Substitutions in a nanobody against a Burkholderiaceae glutathione transferase

Target glutathione transferase: MRVQFRSSTTLVEIAKAVIHRSQAFQASRYLASLSTGFGLSSHSRQESFMLKIHHLGHSQSERVVWLCEELSVPYELEKYTRDAVTRLSPPELKALHPLGAAPLVEVEGMLLAESAAIVEFILARYGHGRLQLAPDHPDFASYLYWFHFANGNLQPVMGRSMMVGRCGLAPDHPIQASVQERLDKVLALLEARLAQNDYLAGSDFTAADIMSVFSLTTMRLFHSVDLTPYPYILAYLQRIGARPAYQRAMAKGDPDLTPLLT

Starting nanobody, numbered sequentially along the chain: QVQLQESGGGLVQAGGSLRLSCAASGRTDSIANMGWFRQAPGKEREFVAAIFLETGTTNYADSVKGRFTISRDNAKNTVYLQMNSLKPEDTAVYYCAAHLLIRGIIYLPYWGQGTQVTVSS

Modelled complex:
């Protein structure tokens, strides 16, 4: 029997790690690295995993916080607030990676970027087959499609729509109309999928859902998209919002935000 | 394996200037960025400035923007922090840090030993 199945440490330890987040930023990196194989320094369970999530408020980095809550993977949370004027990442986050984007995750001596890659890394290393479909599962190709749909279609289309909308073009301008048509097609495809399935990969909640929900919810803070034409997407967001791990992730990462589930 | 050597710290009057240097040695061809952090007594270490060595892109903490300038000399694997209009609250130990980029992965930073900067009123 494995030690982690007997551990009851515990929501208290996870909450404590979140609270200590900003104070331990610089010093703990070296100490965590030294104590990973030894467990001497902090006497905390986070040393077994030593995951630190660099979370930018109101951003796709919520995916990683949510994944760790669904998997019950211990993590430290470093929270960053968007610049009050520009709404962009603060300088200390931008300095960590050439593209200046969140999420960034410290794990196993590395600073990982790309939310999909981070999610797949965590699933492979710490998920033990949870929240994904095995390669021999009959719906494996469908799971892969919907997992990658988030960063390959949904988020880019939302982002393009957002950027073009900020140009102030008339609604009938050919570029504005083309961007709107693509967004409508993407949302219609999601709607059709969710009309037949409770979750994107099928009957079960998977990491495919974790990847897509940001664009349908939090991203709408930056790009107002009316979801009332899509009742199955809306019902899906109610199912997502009822998940305790989603509620914990949003409360920890973005306590000032009421999730945009409508 | 990267070693970072800071220099240029010292005592200076308020309103004065200092220039810090950080020379990198070892596996320097893999360094993606270099930067400066500082720690005052009883406070957390805080970000000051950083530069991406390939592009020259800089980032500054709000508290130093307009007064401090980070620059690089890639031939010498050295970065500099020009600190102007120094204030007593700039008093701290200044640490150089460098992240390696190896096969597309950024690794946790190497740190220098620190150099003391003291700004007297």
């Amino acid at each position: 029997m494995r030690v982690q199945f007997r551990s009851s440490t515990t929501l208290v330890e996870i909450a404590k790690a979140v609270i200590h987040r900003s104070q331990a930023f610089q010093a703990s990196r070296y100490l965590a690295s030294l104590s990973t194989g030894f467990g001497l320094s902090s006497h905390s369970r986070q040393e077994s995993f030593m995951l630190k999530i660099h979370h930018l408020g109101h951003s796709q980095s919520e995916r990683v916080v949510w994944l760790c809550e669904e998997l019950s993977v211990p993590y430290e949370l470093e929270k960053y607030t968007r610049d009050a004027v520009t709404r962009l990442s603060p300088p200390e986050l931008k300095a960590l990676h050439p593209l200046g984007a969140a999420p960034l995750v410290e794990v196993e001596g590395m600073l990982l970027a790309e939310s999909a890659a981070i999610v797949e890394f965590i699933l492979a290393r710490y998920g033990h087959g949870r929240l994904q479909l095995a390669p021999d599962h009959p719906d494996f190709a469908s799971y892969l499609y919907w997992f990658h749909f988030a960063n390959g279609n949904l988020q880019p289309v939302m982002g393009r729509s957002m950027m073009v909308g900020r140009c102030g073009l008339a609604p009938d301008h050919p570029i504005q109309a083309s961007v709107q048509e693509r967004l409508d097609k993407v949302l219609a495809l999601l709607e059709a999928r969710l009309a037949q399935n409770d979750y994107l990969a099928g009957s079960d909640f998977t990491a495919a859902d974790i990847m897509s929900v940001f664009s349908l919810t939090t991203m709408r803070l930056f790009h107002s998209v009316d979801l009332t034409p899509y009742p199955y997407i809306l019902a899906y967001l109610q199912r997502i919002g009822a998940r305790p791990a989603y509620q914990r992730a949003m409360a920890k990462g973005d306590p000032d935000l009421t999730p945009l589930l409508t | 394996q990267v070693q970072l050597q800071e220099s240029g710290g010292g005592l200076v009057q308020a309103g004065g200037s200092l220039r810090l240097s950080c020379a990198a040695s070892g596996r320097t061809d893999s360094i993606a960025n270099m930067g400066w952090f500082r720690q005052a007594p009883g406070k957390e270490r805080e970000f000051v400035a950083a530069i991406f060595l390939e592009t020259g892109t800089t980032n500054y903490a709000d508290s130093v923007k307009g007064r401090f300038t980070i620059s690089r000399d890639n031939a010498k694997n050295t970065v500099y922090l020009q600190m102007n209009s120094l204030k007593p609250e700039d008093t701290a130990v200044y640490y150089c840090a460098a992240h390696l980029l190896i096969r597309g992965i950024i690794y946790l930073p190497y740190w220098g030993q620190g150099t003391q900067v003291t700004v007297s009123s």

All structures and binding effects described here are computed estimates that only experiments could confirm.

1. Problem: What does Y107K, in CDR3, do to the starting design? Solution: It is predicted to be very harmful and is dropped. Y107 rests against target M110, whereas the lysine variant has no reliable binding pose. A charged, flexible side chain is probably a poor replacement for an aromatic ring beside methionine.

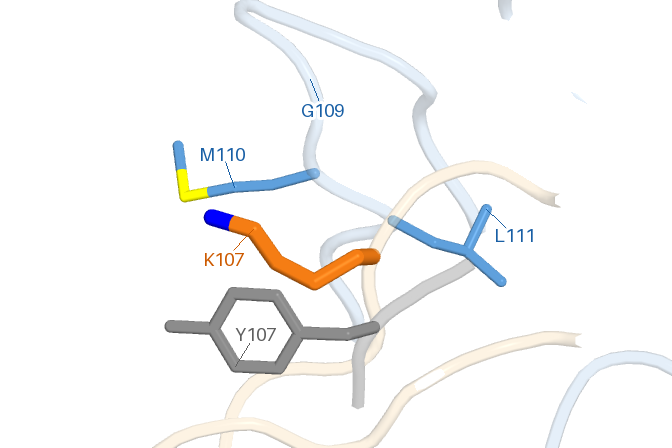
Y107K, with the old side chain gray, the new one orange, and target G109, M110 and L111 blue. The close-ups each come from a single predicted structure, whose polar contacts are dashed; some don't hold up in repeat predictions, and the text doesn't count them.

2. Problem: How does the starting design respond to A32N/Y107Q, in CDR1 and CDR3? Solution: The pair is computed to be favorable and gives the best design so far. The pose shifts, and N32 grazes target P98, where alanine had no stable contact. Q107 trades tyrosine's packing for light contact with target G109 and M110. These faint contacts do not explain the gain, and neither substitution can be credited alone.

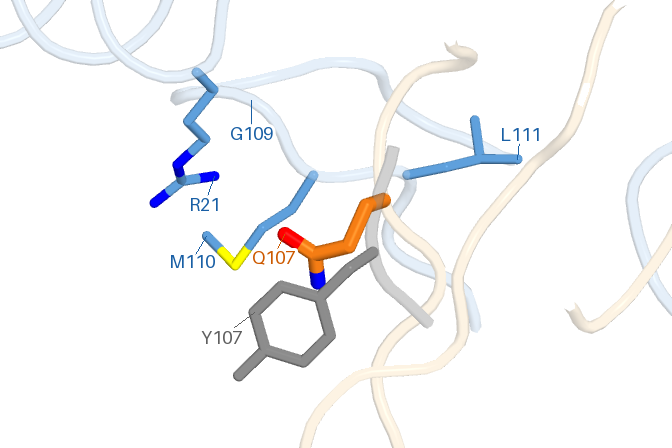
Y107Q with target R21, G109, M110 and L111.

3. Problem: With A32N/Y107Q carried forward, what follows from F52I/L108V, in CDR2 and CDR3? Solution: This variant underperforms in silico and is set aside. F52 lies against target A95, H97 and P98, but isoleucine reaches only P98. V108 keeps the backbone hydrogen bond to target G109 while losing M110. Reduced packing at either position could be responsible.

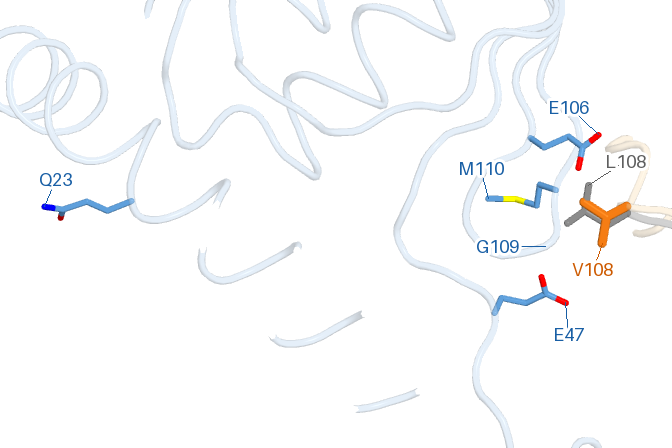
L108V with target E106, G109 and M110.

4. Problem: How does Y110K, in CDR3, compare with the best design so far? Solution: It is predicted to be harmless but offers no gain, so it is not kept. Although the pose differs, neither tyrosine nor lysine makes a lasting target contact, which may explain the tolerance.

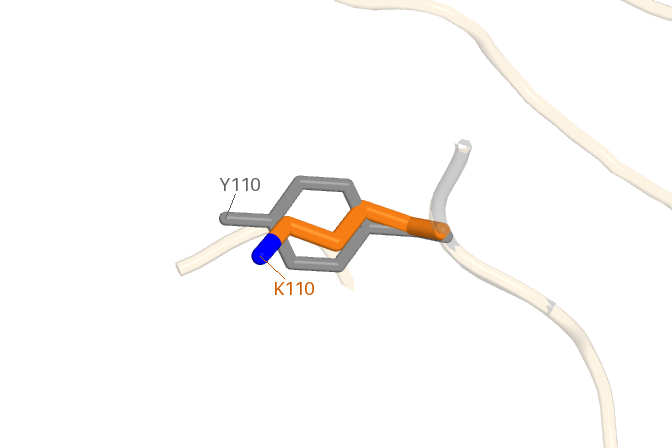
Y110K, with the earlier binder superimposed on the new pose and no target residue close enough to show.

5. Problem: What is the effect of N33R/N59Y, in CDR1 and CDR2? Solution: The combination is computed to be unfavorable, and both asparagines stay. R33 preserves the hydrogen bond to the backbone of target A95 and adds packing on A95 and L96. Y59 still meets target K94 and A95 but loses P91 as the pose shifts. Larger side chains may fit this helix less well, though their separate effects are unknown.

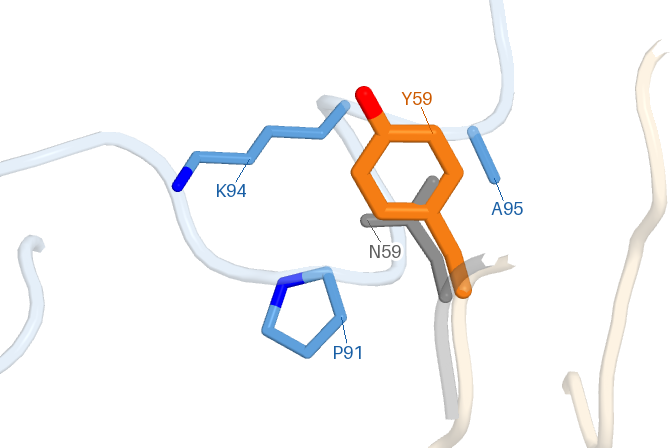
N59Y with target P91, K94 and A95.

6. Problem: What happens with I106K/P109D, both in CDR3? Solution: The variant underperforms badly in silico and is discarded. I106 packs against target H97 and L111 and forms a backbone hydrogen bond with L111, while binder P109 has no consistent contact. With both replaced, no dependable pose emerges. Putting charge into a hydrophobic contact, losing proline's rigidity, or both could be the cause.

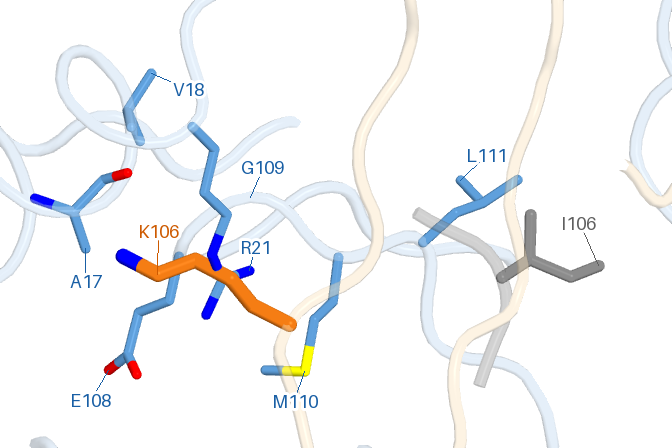
I106K, laid onto the earlier design's pose, with target residues including R21, M110 and L111.

7. Problem: How does L108A, in CDR3, fare? Solution: It is predicted to be helpful and joins the best design so far. Alanine gives up leucine's packing on target E106 and M110 but retains the backbone hydrogen bond to G109. In the shifted pose it gains packing and a hydrogen bond with target Q46. Binder L4 makes similar contacts with target S44, and binder F52 reaches target L96. The smaller side chain may let the nanobody settle more comfortably.

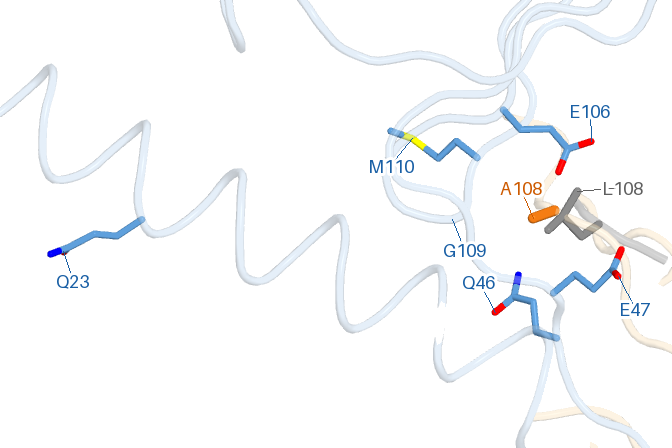
L108A with target Q46, E106, G109 and M110.

8. Problem: With A108 in place, what does F52W do in CDR2? Solution: Tryptophan is computed to be unfavorable, so phenylalanine remains. Both rings cover target A95, L96, H97 and P98, leaving the difference unexplained by contacts. The bulkier indole may simply match this surface less well.

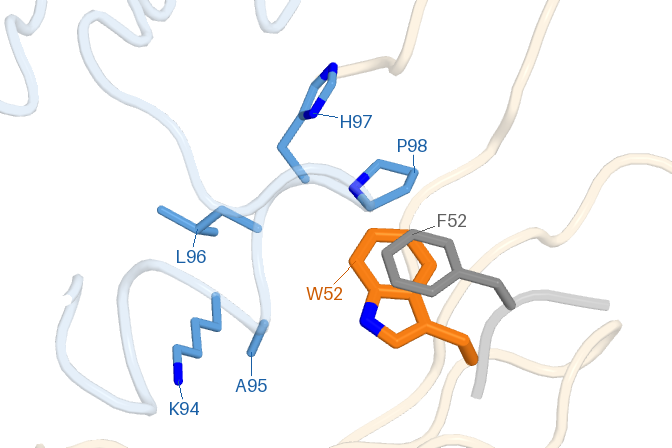
F52W with target K94, A95, L96, H97 and P98.

9. Problem: What comes of R103G, in CDR3? Solution: It is predicted to be strongly harmful and is rejected. Neither residue holds a stable target contact, yet the pose shifts, separating binder L4 from target S44 and binder F52 from target L96. The effect appears indirect, perhaps because glycine makes the loop too flexible.

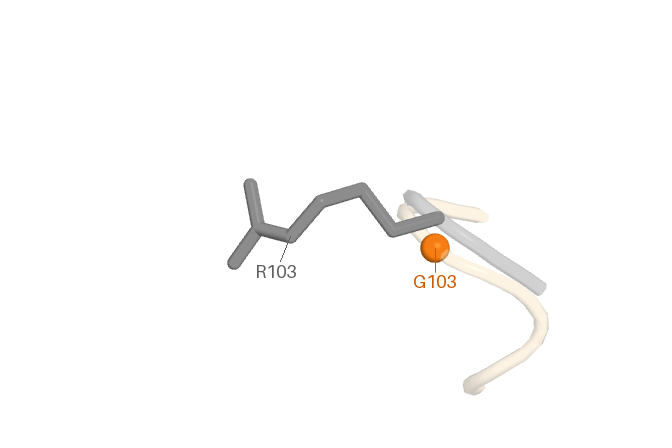
R103G, with the earlier binder superimposed on the new pose and no target residue close enough to show.

10. Problem: How does the design respond to P109Q, in CDR3? Solution: The substitution is computed to be highly unfavorable, and proline stays. In the best design so far, P109 has a backbone hydrogen bond with target E47. Glutamine makes no persistent contact, and the hydrogen bonds from binder L4 and A108 to target S44 and Q46 also disappear. Proline's ring plausibly holds the loop in a useful shape.

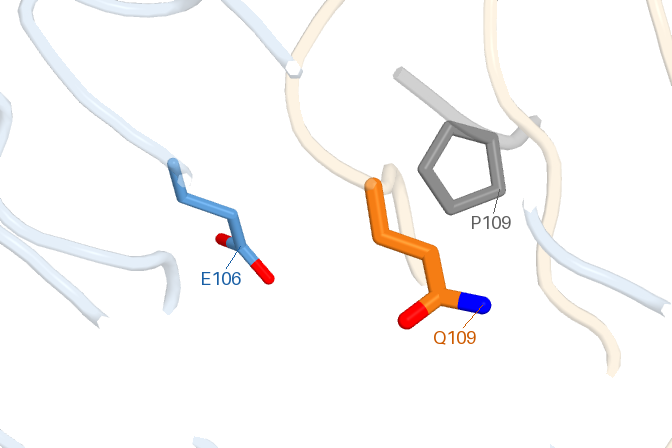
P109Q with target E106.

11. Problem: What does Q107R, in CDR3, bring? Solution: This variant underperforms in silico and is not carried forward. Like glutamine, arginine brushes target G109, M110 and L111, but it misses Q46, and the binder loses its hydrogen bonds to target S44 and Q46. Together with Y107K, this suggests that positive charge is poorly suited to position 107.

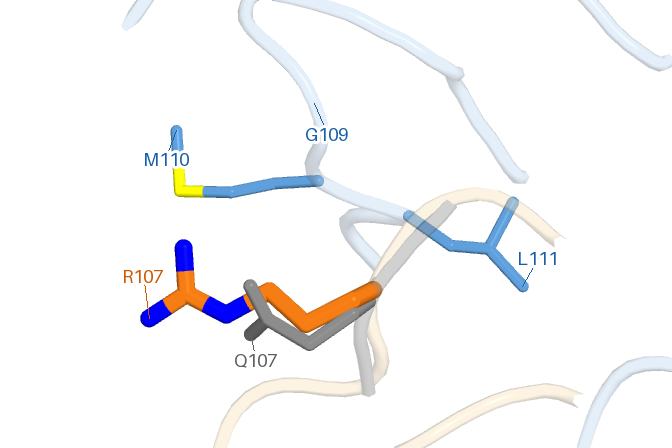
Q107R, with the earlier binder superimposed on the new pose, beside target G109, M110 and L111.

12. Problem: What is the result of Y110N, in CDR3? Solution: It is computed to be about neutral, and tyrosine is retained. Asparagine loses tyrosine's packing on target Q46, while binder N59 gains target P91. Binder L4 and F52 lose the same contacts as in the R103G variant, so those losses alone probably do not explain that earlier result.

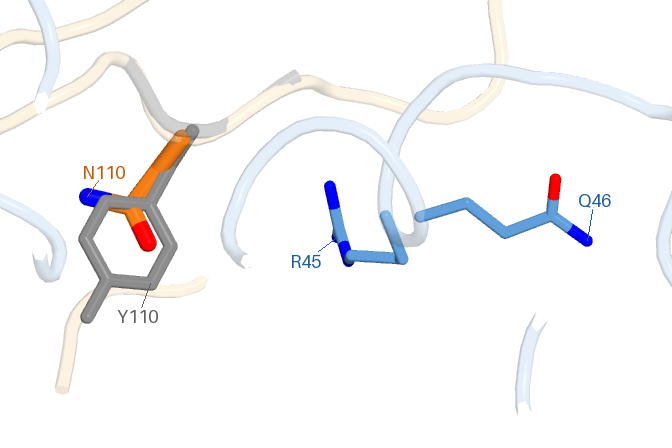
Y110N with target R45 and Q46.

13. Problem: How does H99R, in CDR3, compare with the best design so far? Solution: It outperforms that design by a wide margin in silico and replaces it. Histidine only skims target L96 and L111, whereas the longer, positively charged arginine forms a salt bridge with target E106. As the pose shifts, binder N59 gains target P91, while binder L4 and W111 stop packing on target S44 and E47. The new charge pair is the likeliest source of the gain.

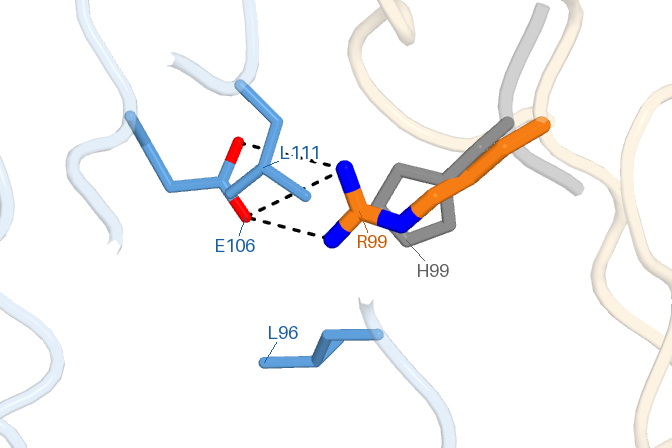
H99R with target L96, E106 and L111.

14. Problem: With R99 carried forward, what does A50S/A108V do in CDR2 and CDR3? Solution: The pair is predicted to be harmful, and both alanines remain. Serine, like alanine, only grazes target A95. V108 keeps the backbone hydrogen bond to target G109 and adds packing on E106, while binder N59 loses target P91. Valine might crowd the salt bridge partner of R99, but its effect cannot be separated from serine's.

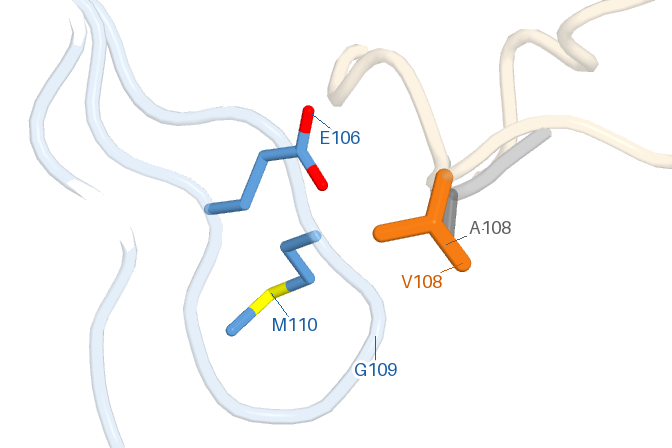
A108V with target E106, G109 and M110.

15. Problem: What follows from F52A, in CDR2? Solution: The variant underperforms severely in silico and is dropped. Phenylalanine spans target A95, L96, H97 and P98, while alanine maintains contact with none of them. A methyl group is probably too small to cover this patch.

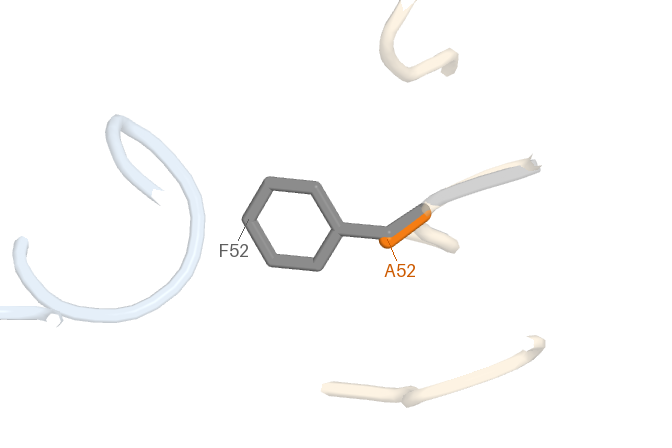
F52A, with the earlier binder superimposed on the new pose and no target residue close enough to show.

16. Problem: How does P109N, in CDR3, fare? Solution: It is predicted to be very harmful, so proline is kept. P109 has no stable target contact in the best design so far, yet the asparagine variant cannot be placed reliably on the target. This again suggests that proline matters through loop shape.

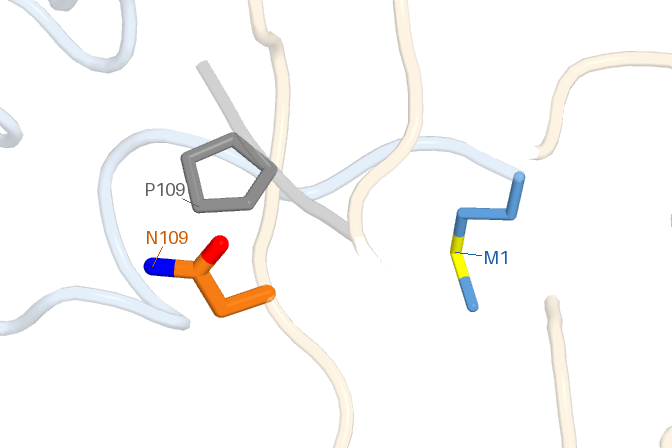
P109N with target M1.

The best design overall carries A32N/H99R/Y107Q/L108A. It far outperforms the starting nanobody in silico, and its interface is predicted with confidence.

Final sequence: QVQLQESGGGLVQAGGSLRLSCAASGRTDSINNMGWFRQAPGKEREFVAAIFLETGTTNYADSVKGRFTISRDNAKNTVYLQMNSLKPEDTAVYYCAARLLIRGIIQAPYWGQGTQVTVSS

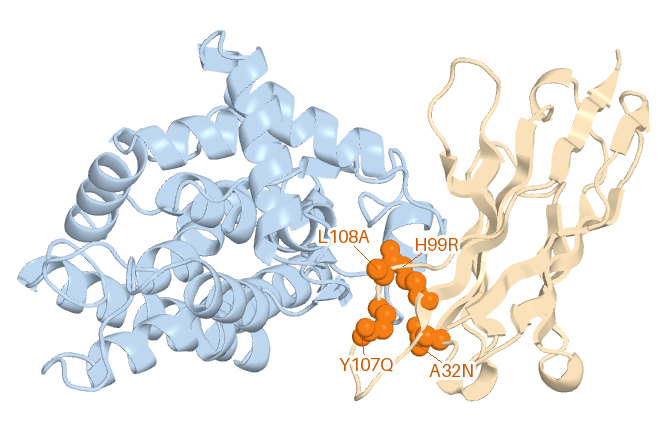
The final complex, with the target pale blue, the binder pale orange and the side chains that differ from the start as orange spheres.

The predictions favor a binder that engages two parts of this target. Along target P91 to P98, binder F47 and N59 pack against the helix, and N33 hydrogen bonds to its backbone. Binder position 52 covers target A95 to P98 and does best as phenylalanine, ahead of both tryptophan and alanine.

Along target E106 to L111, the predictions favor arginine at binder position 99 to pair with E106. The binder's hydrophobic I105 and I106 lie against target M110 and L111, and the backbones of I106 and A108 hydrogen bond to target L111 and G109. A small side chain suits binder position 108, and neutral glutamine is accommodated at 107. Binder P109 and R103 are worth preserving despite lacking stable final contacts, while position 110 tolerates lysine or asparagine. The modelled results argue against positive charge at binder position 107, glycine at 103, replacing the proline at 109, and enlarging 33 and 59 together.